# Tuning a minibinder against a Nocardia PE domain

The target is a PE domain-containing protein from Nocardia, or possibly one domain of it. Its binding site is a largely hydrophobic surface of helices, bordered by an N-terminal tail and a loop with exposed backbone.

The target sequence: MVDSPFPGYIEDAKSGALQVRMDPQGFVEMDKACQELISQLTGLRGDARELSEKAAWGLGEANPRLSSAVELVQLFREKAFGGPNNAYDTVNDYITVAEDIRSMFQAMCETYARTDADFAAKLRELRV

The starting design, a 64-residue minibinder with three helices: MSKKMEKILKKIEFYAQNPDKKELAEKLKKFFEKLEAGEEIDLDELFPGFTLEDLLVFIDVARS

Computed backbone of the complex, before any changes:
Amino acid sequence: MVDSPFPGYIEDAKSGALQVRMDPQGFVEMDKACQELISQLTGLRGDARELSEKAAWGLGEANPRLSSAVELVQLFREKAFGGPNNAYDTVNDYITVAEDIRSMFQAMCETYARTDADFAAKLRELRV
Amino acid sequence: MSKKMEKILKKIEFYAQNPDKKELAEKLKKFFEKLEAGEEIDLDELFPGFTLEDLLVFIDVARS
């Protein structure tokens, strides 16, 4: 589990303890970037797991007497998922932090919209 | 300053040594310093035209 400071910042944004200034278009573009990245990372996370579950690697591992091939395939599976410092867990950490960053910006935006009617009106014009 | 913030600032300094990322690193430093201090943050000034590549650096810094 990644250890980040964002839960505290999210609460500060919701309470109004964080004071922000932003253009509504800037928020929309930033939120869209977060959404697109999370979507791509979610797909990549699934690809990493699928790779670890691949039945045959074509490295000679079907012959159990070729111990170096068997060991190499096991290493590759573990680097994709299940082993230390594997790809799946790394991508998952990126997703977790990206979701926290998005939540922080959303909280900032919602708080600003609550206190600035012109901002709220412009934000509504930009959302479809 | 927390140990998490120390790690974040150290990672930002690493990116500051890369000429292609120096400007973004300086902006991220200001962002986190203002968050920690509770100061007002002007997001239009810090992150005009924020890209997916910029976001990846932001995430890498924050997950330290």
């Amino acid at each position: 589990m990644v250890d980040s400071p964002f839960p505290g910042y999210i609460e500060d944004a919701k309470s109004g303890a964080l004071q922000v200034r932003m253009d509504p278009q800037g928020f929309v573009e930033m939120d869209k970037a977060c959404q697109e990245l999370i979507s791509q990372l979610t797909g990549l996370r699934g690809d990493a797991r699928e790779l670890s579950e691949k039945a045959a690697w074509g490295l000679g591992e079907a012959n159990p007497r070729l111990s170096s091939a068997v060991e190499l395939v096991q290493l590759f599976r573990e680097k994709a998922f299940g082993g230390p410092n594997n790809a799946y867990d790394t991508v998952n950490d990126y997703i977790t932090v990206a979701e926290d960053i998005r939540s922080m910006f959303q909280a900032m935006c919602e708080t600003y919209a609550r206190t600035d009617a012109d901002f709220a009106a412009k934000l509504r014009e930009l959302r479809v | 300053m927390s140990k998490k913030m120390e790690k974040i600032l150290k990672k930002i300094e690493f990116y500051a040594q890369n000429p292609d990322k120096k400007e973004l690193a300086e902006k991220l430093k200001k962002f986190f310093e203002k968050l920690e201090a509770g100061e007002e943050i002007d997001l239009d000034e810090l992150f005009p035209g924020f890209t997916l590549e910029d976001l990846l650096v932001f995430i890498d810094v924050a997950r330290s």

All structures and binding outcomes here are computed predictions, and none has been measured. Each mutant is built on the best design so far, the working design, and compared with it.

## 1. Asp60Leu

Asp60, on the binder's third helix, hydrogen-bonds to target Tyr94. Does Asp60Leu compromise binding?

Yes, predicted binding is weaker, so Asp60 stays. Leucine rests against Tyr94 but cannot hydrogen-bond to its hydroxyl, which probably contributes. Packing also rearranges elsewhere, with binder Leu56 losing target Tyr94 and binder Phe58 trading target Phe105 for Phe6.

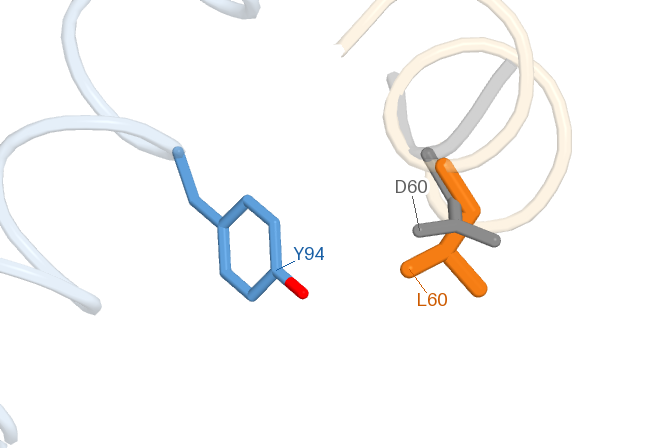
Asp60Leu beside target Tyr94, with the old side chain in gray, the new one in orange and the target in blue. Only one of the repeated predictions is pictured each time, with dashes for its possible hydrogen bonds; only those that persist from model to model count as bonds in the text.

## 2. Ile59Val

Ile59, also on the third helix, sits among target Leu37, Tyr94, Val97 and Ala98. Does Ile59Val impair binding?

No, it improves predicted binding, and this becomes the working design. Valine gives up target Leu37 and picks up Ile101, while binder Arg63 gains contact with target Asp93 and a hydrogen bond to Tyr94. Being one carbon smaller, valine may let the helix settle more comfortably.

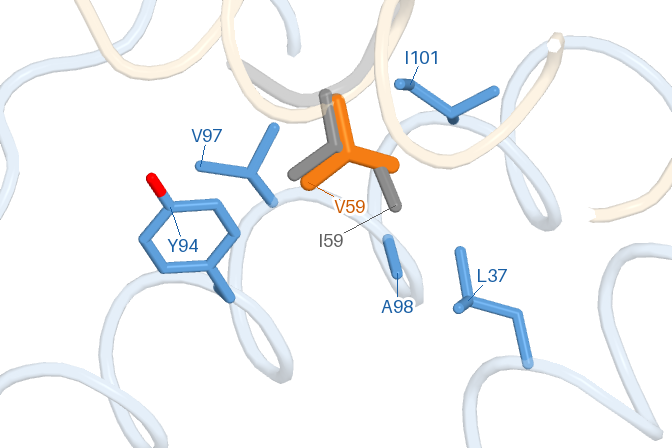
Ile59Val among target Leu37, Tyr94, Val97, Ala98 and Ile101.

## 3. Leu52Ile

Early in the third helix, Leu52 touches target Glu36 and Leu37. What does Leu52Ile do to the interaction?

Nothing notable: the modelled interaction holds, and the change is not kept. Isoleucine retains those neighbors and adds target Ala33, suggesting that either hydrophobic shape fits.

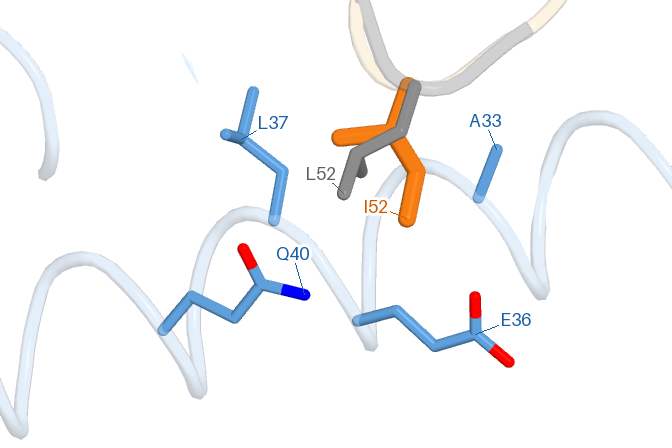
Leu52Ile near target Ala33, Glu36, Leu37 and Gln40.

## 4. Phe31Arg

Phe31, on the binder's second helix, lies against target Met104 and Phe105. Does Phe31Arg hurt binding?

Yes, predicted binding suffers badly, and Phe31 stays. The binder can no longer be placed reliably on the target. A likely cause is the cost of pushing a charge into a greasy patch.

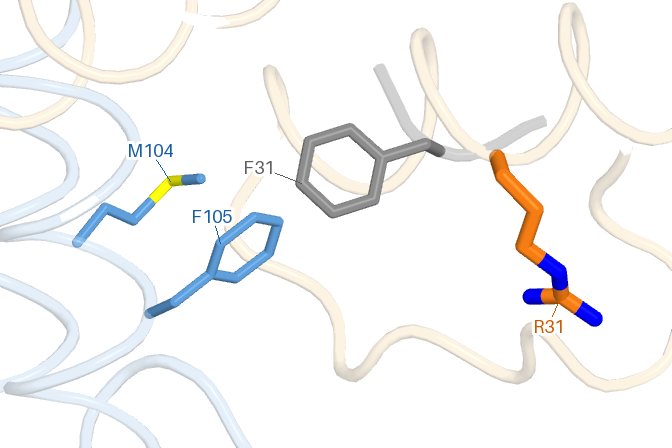
Phe31Arg overlaid on the earlier pose, with target Met104 and Phe105.

## 5. Glu36Ala + Ile41Val + Leu55Phe + Val59Ile

Binder Glu36 hydrogen-bonds to target Tyr9, and loop residue Ile41 pairs with the backbone of target Gln19 and Arg21. On the third helix, Leu55 meets target Ala33, Cys34 and Leu37, while Val59 meets target Tyr94, Val97, Ala98 and Ile101. Does a mutant with all four changes outperform the working design?

No, it is predicted to fall far short and is dropped. No dependable binding arrangement emerges. Crowding under the third helix or the missing hydrogen bond to Tyr9 could contribute, but no change can be singled out.

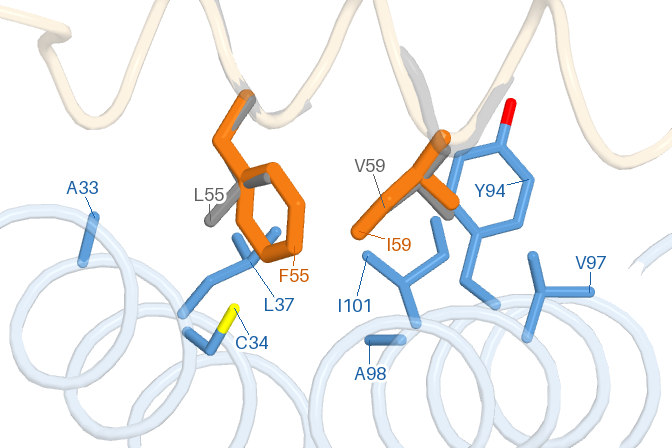
Leu55Phe + Val59Ile with target Ala33, Cys34, Leu37, Tyr94, Val97, Ala98 and Ile101.

## 6. Leu43Asp

Leu43, in the binder's loop, nestles against target Val20, Met22 and Phe105 while its backbone pairs with Arg21. Where does Leu43Asp stand against the working design?

Far behind in predicted binding, so Leu43 stays. The binder's position becomes uncertain. Aspartate could offer the same backbone bond, so the trouble is probably its charge, stripped of water among hydrophobic neighbors.

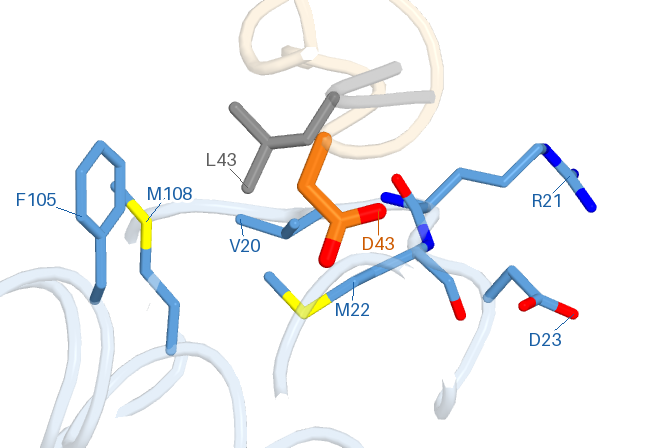
Leu43Asp overlaid on the earlier pose, with target Val20, Arg21, Met22, Asp23, Phe105 and Met108.

## 7. Phe32Met + Asp44His + Phe50Leu + Asp60Trp

Second-helix Phe32 touches target Phe6. In the binder's loop, Asp44 contacts target Met22 and bonds to the backbone of Asp23, while Phe50 grazes target Met30 and Ala33. Binder Asp60 hydrogen-bonds to target Tyr94. Does changing all four compromise binding?

Yes, severely in the prediction, and none is kept. The binder shifts. Met32, Leu50 and Trp60 find packing partners, but His44 only brushes target Asp23, and binder positions 60 and 63 stop hydrogen-bonding to Tyr94. Those polar links may have helped hold the binder in register.

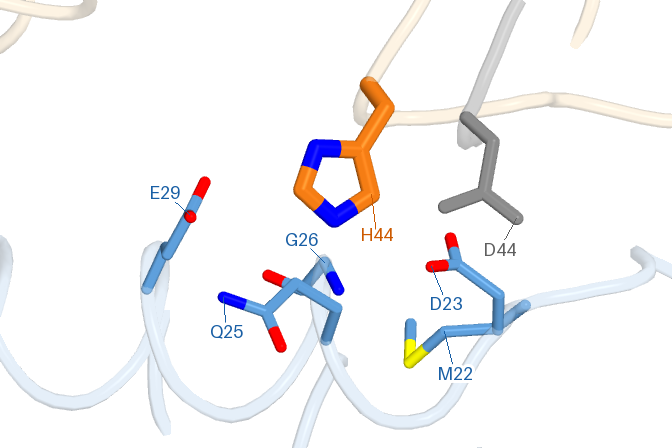
Asp44His near target Met22, Asp23, Gln25, Gly26 and Glu29.

## 8. Arg63Ile

Near the binder's C-terminus, Arg63 lies along target Asp93, Tyr94 and Val97 and hydrogen-bonds to Tyr94. Does Arg63Ile impair binding?

No, predicted binding is left intact, though without a gain Arg63 stays. Isoleucine covers the same residues without the hydrogen bond. Packing may be what counts here, or new contacts, such as binder Phe32 with target Tyr9, may compensate.

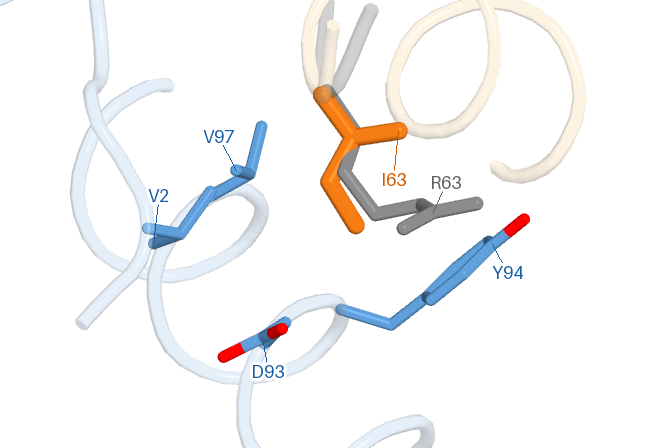
Arg63Ile with target Val2, Asp93, Tyr94 and Val97.

## 9. Ile8Leu + Leu35Arg + Leu43Phe + Asp44His

First-helix Ile8 touches target Pro5, and second-helix Leu35 touches target Tyr9 and Leu18. Binder Leu43 and Asp44 grip the target loop from Val20 to Asp23. What do these four changes do to the interaction?

They loosen the modelled interaction and are set aside. Several new contacts look attractive: Arg35 forms a salt bridge with target Asp12, Phe43 reaches target Met30, and His44 adds a hydrogen bond to target Asp23. But Leu8 leaves Pro5, and binder Phe31 loses target Met104 and Phe105. The lost packing may outweigh the gains.

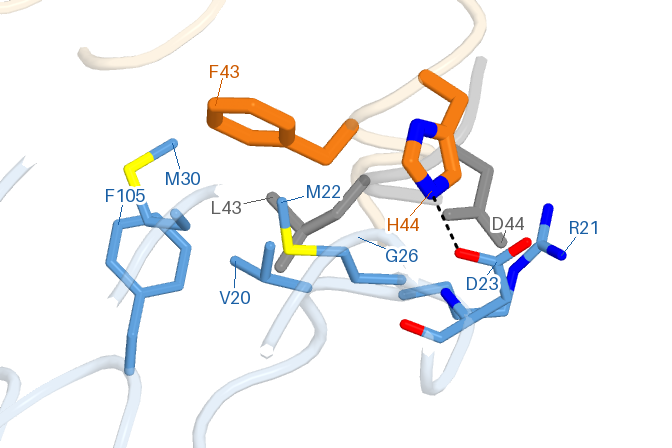
Leu43Phe + Asp44His with target Val20, Arg21, Met22, Asp23, Gly26, Met30 and Phe105.

## 10. Lys4Glu + Ala16Glu + Phe58Leu + Val59Ile

On the binder's first helix, Lys4 forms a salt bridge with target Asp3, and Ala16 has no lasting target contact. On the third, Phe58 touches target Ile101 and Phe105, and Val59 occupies the patch around target Val97. Does this combination hurt binding?

Yes, predicted binding drops, and the working design stands. Glu4 puts a negative charge near Asp3, and Leu58 no longer reaches Phe105. Ile59 regains target Leu37 but undoes an earlier improvement. Any of these could contribute, while Glu16 stays off the interface.

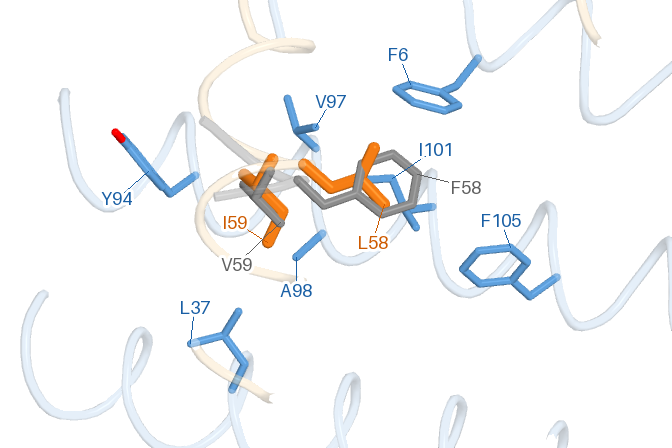
Phe58Leu + Val59Ile with target Phe6, Leu37, Tyr94, Val97, Ala98, Ile101 and Phe105.

## 11. Lys4Asn

Binder Lys4 pairs its charge with target Asp3. Does the Lys4Asn mutant outperform the working design?

No, the two are predicted to be on par, and Lys4 stays. Asparagine touches target Pro5 instead, and binder Phe32 gains target Tyr9. The salt bridge appears dispensable.

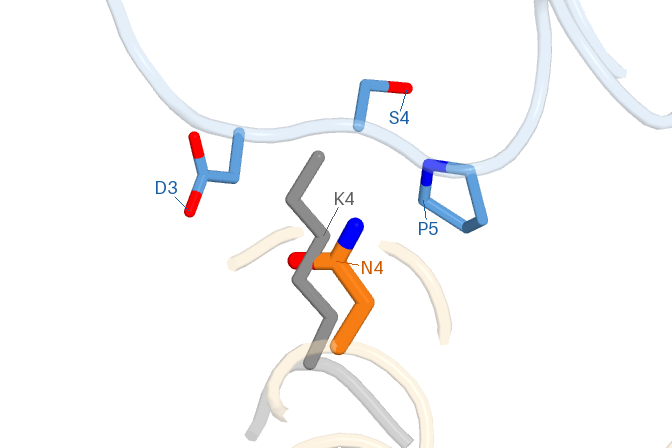
Lys4Asn beside target Asp3, Ser4 and Pro5.

## 12. Ala16Lys + Leu24Ile + Leu52Ile + Ala62Ser

Ala16 and Leu24, on the binder's first and second helices, have no regular target partners. On the third, Leu52 touches target Glu36 and Leu37, and Ala62 touches target Phe6. Where does this mutant stand?

Ahead in predicted binding, so all four changes enter the working design. Ile52 adds target Ala33, Ser62 stays against Phe6, and Lys16 and Ile24 remain off the interface. Binder Phe58 gains target Phe6, and binder Ser64 bonds to the backbone of target Asp3, although Phe31 loses target Phe105 and Val59 loses target Ile101.

A better-seated C-terminus is one possible explanation. Leu52Ile alone was neutral, so the gain seems to need something from the other changes.

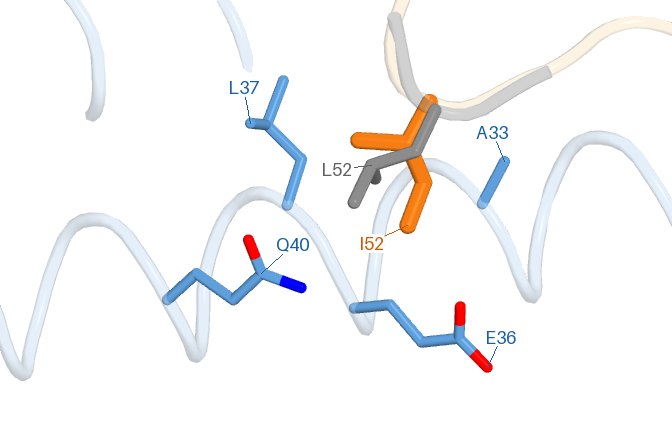
Leu52Ile in the combined mutant, with target Ala33, Glu36, Leu37 and Gln40.

## 13. Gly49Asn

Gly49 lies in the binder's loop without consistently touching the target. Does Gly49Asn compromise binding?

No, it matches the working design in the prediction, and is not adopted. Asparagine finds no target partner either, and the loop apparently has room for it.

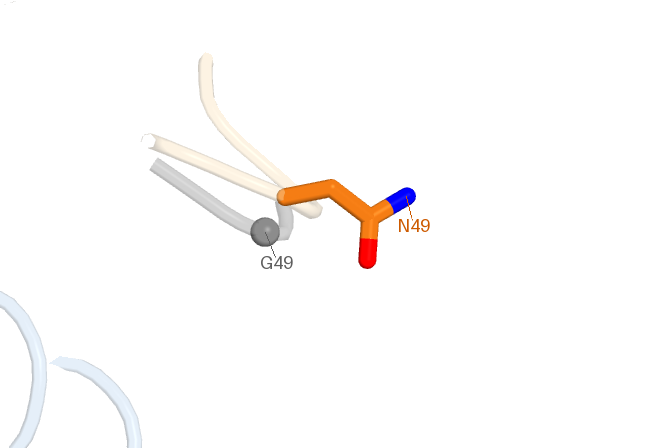
Gly49Asn, with no target residue close enough to draw.

## 14. Lys27Arg

Lys27, on the binder's second helix, makes no persistent target contact. Does Lys27Arg impair binding?

Yes, predicted binding is greatly impaired, so Lys27 stays. The mutant has no trustworthy placement on the target. The charge is unchanged, and the contacts do not explain this result.

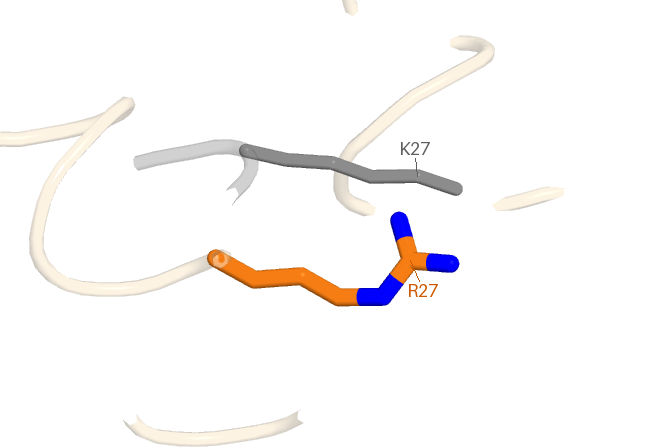
Lys27Arg overlaid on the earlier pose, with no target residue close enough to draw.

## 15. Ile41Phe

Binder Ile41 pairs backbone to backbone with target Gln19 and Arg21. What does Ile41Phe do to the interaction?

It loosens the computed interaction sharply and is discarded. No well-defined complex results. Isoleucine's branched side chain favors an extended backbone, and a bulky ring may disturb that strand-like pairing or simply lack room.

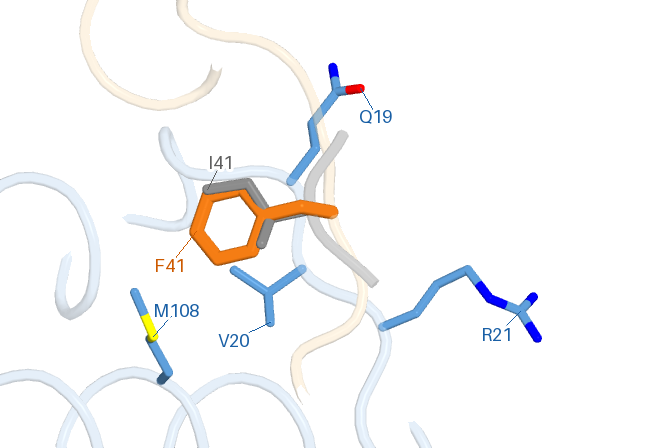
Ile41Phe overlaid on the earlier pose, with target Gln19, Val20, Arg21 and Met108.

## 16. Phe32Gly + Leu43Phe + Phe50Trp + Ser64Arg

Binder Phe32 now touches target Phe6 and Tyr9, Leu43 meets target Val20, Met22 and Phe105, and Phe50 rests on target Met30. The terminal Ser64 bonds to the backbone of target Asp3. Does replacing all four hurt binding?

Yes, the predicted loss is large, and nothing is carried forward. The docking is too uncertain to read contacts from. Glycine removes a ring and may weaken the second helix, while larger rings could crowd the loop, but these effects cannot be separated.

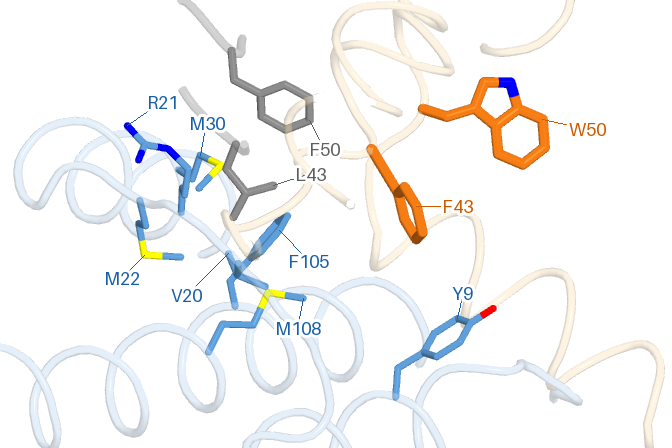
Leu43Phe + Phe50Trp overlaid on the earlier pose, with target Tyr9, Val20, Arg21, Met22, Met30, Phe105 and Met108.

## 17. Phe32Tyr + Glu36Arg + Asp44Glu + Ser64Asp

Binder Phe32 lies against target Phe6 and Tyr9, and binder Glu36 hydrogen-bonds to that tyrosine. Binder Asp44 and Ser64 bond to the target backbone at Asp23 and Asp3, respectively. Does this mutant outperform the working design?

No, it is predicted to do far worse and is dropped. The binder moves, leaving Tyr32 skimming target Val97 and the other new residues without stable partners. Binder Lys4 also loses Asp3. Disturbing several anchors together probably unseats the original arrangement.

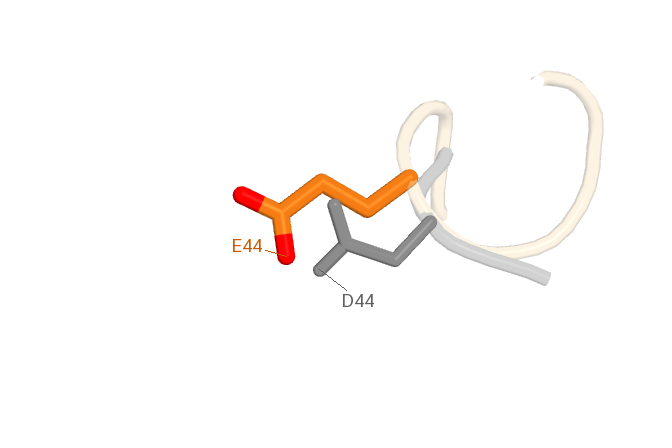
Asp44Glu with the old binder overlaid on the new pose, and no target residue close enough to draw.

## What this target wants

The best design is mutant 12, which carries Ala16Lys + Leu24Ile + Leu52Ile + Ile59Val + Ala62Ser. Its predicted binding is far better than the starting design's, and its interface is modelled with confidence.

The final sequence: MSKKMEKILKKIEFYKQNPDKKEIAEKLKKFFEKLEAGEEIDLDELFPGFTIEDLLVFVDVSRS

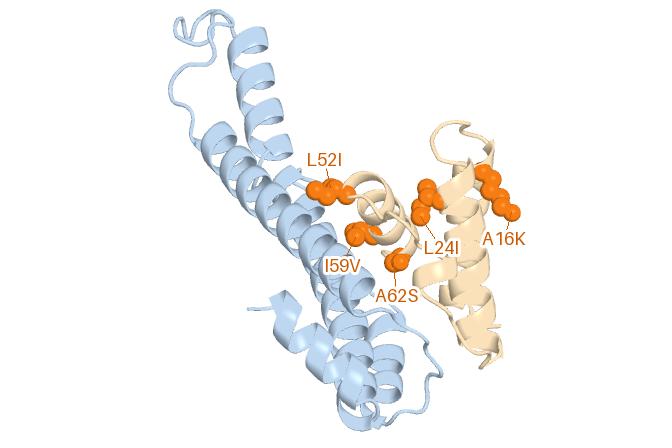
The final complex, with the target in pale blue, the binder in pale orange and side chains that differ from the start as orange spheres.

The predictions favor a broad hydrophobic face of well-fitted side chains. On the binder's second helix, Phe31 covers target Met104, while Phe32 and Leu35 cover target Phe6, Tyr9 and Leu18. On the third, Ile52 and Leu55 meet target Ala33 and Leu37, and Phe58 meets target Phe6, Ile101 and Phe105. Valine is preferred to isoleucine at binder position 59, whereas position 52 accepts leucine or isoleucine.

They also favor a binder loop that pairs with the backbone of target Gln19 and Arg21, with isoleucine at 41 and hydrophobic leucine at 43, and a hydrogen-bonding side chain at binder position 60 for target Tyr94. Binder positions 4, 49 and 63 each tolerate a quite different residue.

The predictions argue against putting charge into the hydrophobic contacts at binder positions 31 and 43, against a bulky ring at 41 and, for unclear reasons, against arginine at 27. They also suggest that a new salt bridge or hydrogen bond is a poor trade if existing packing is lost along the way.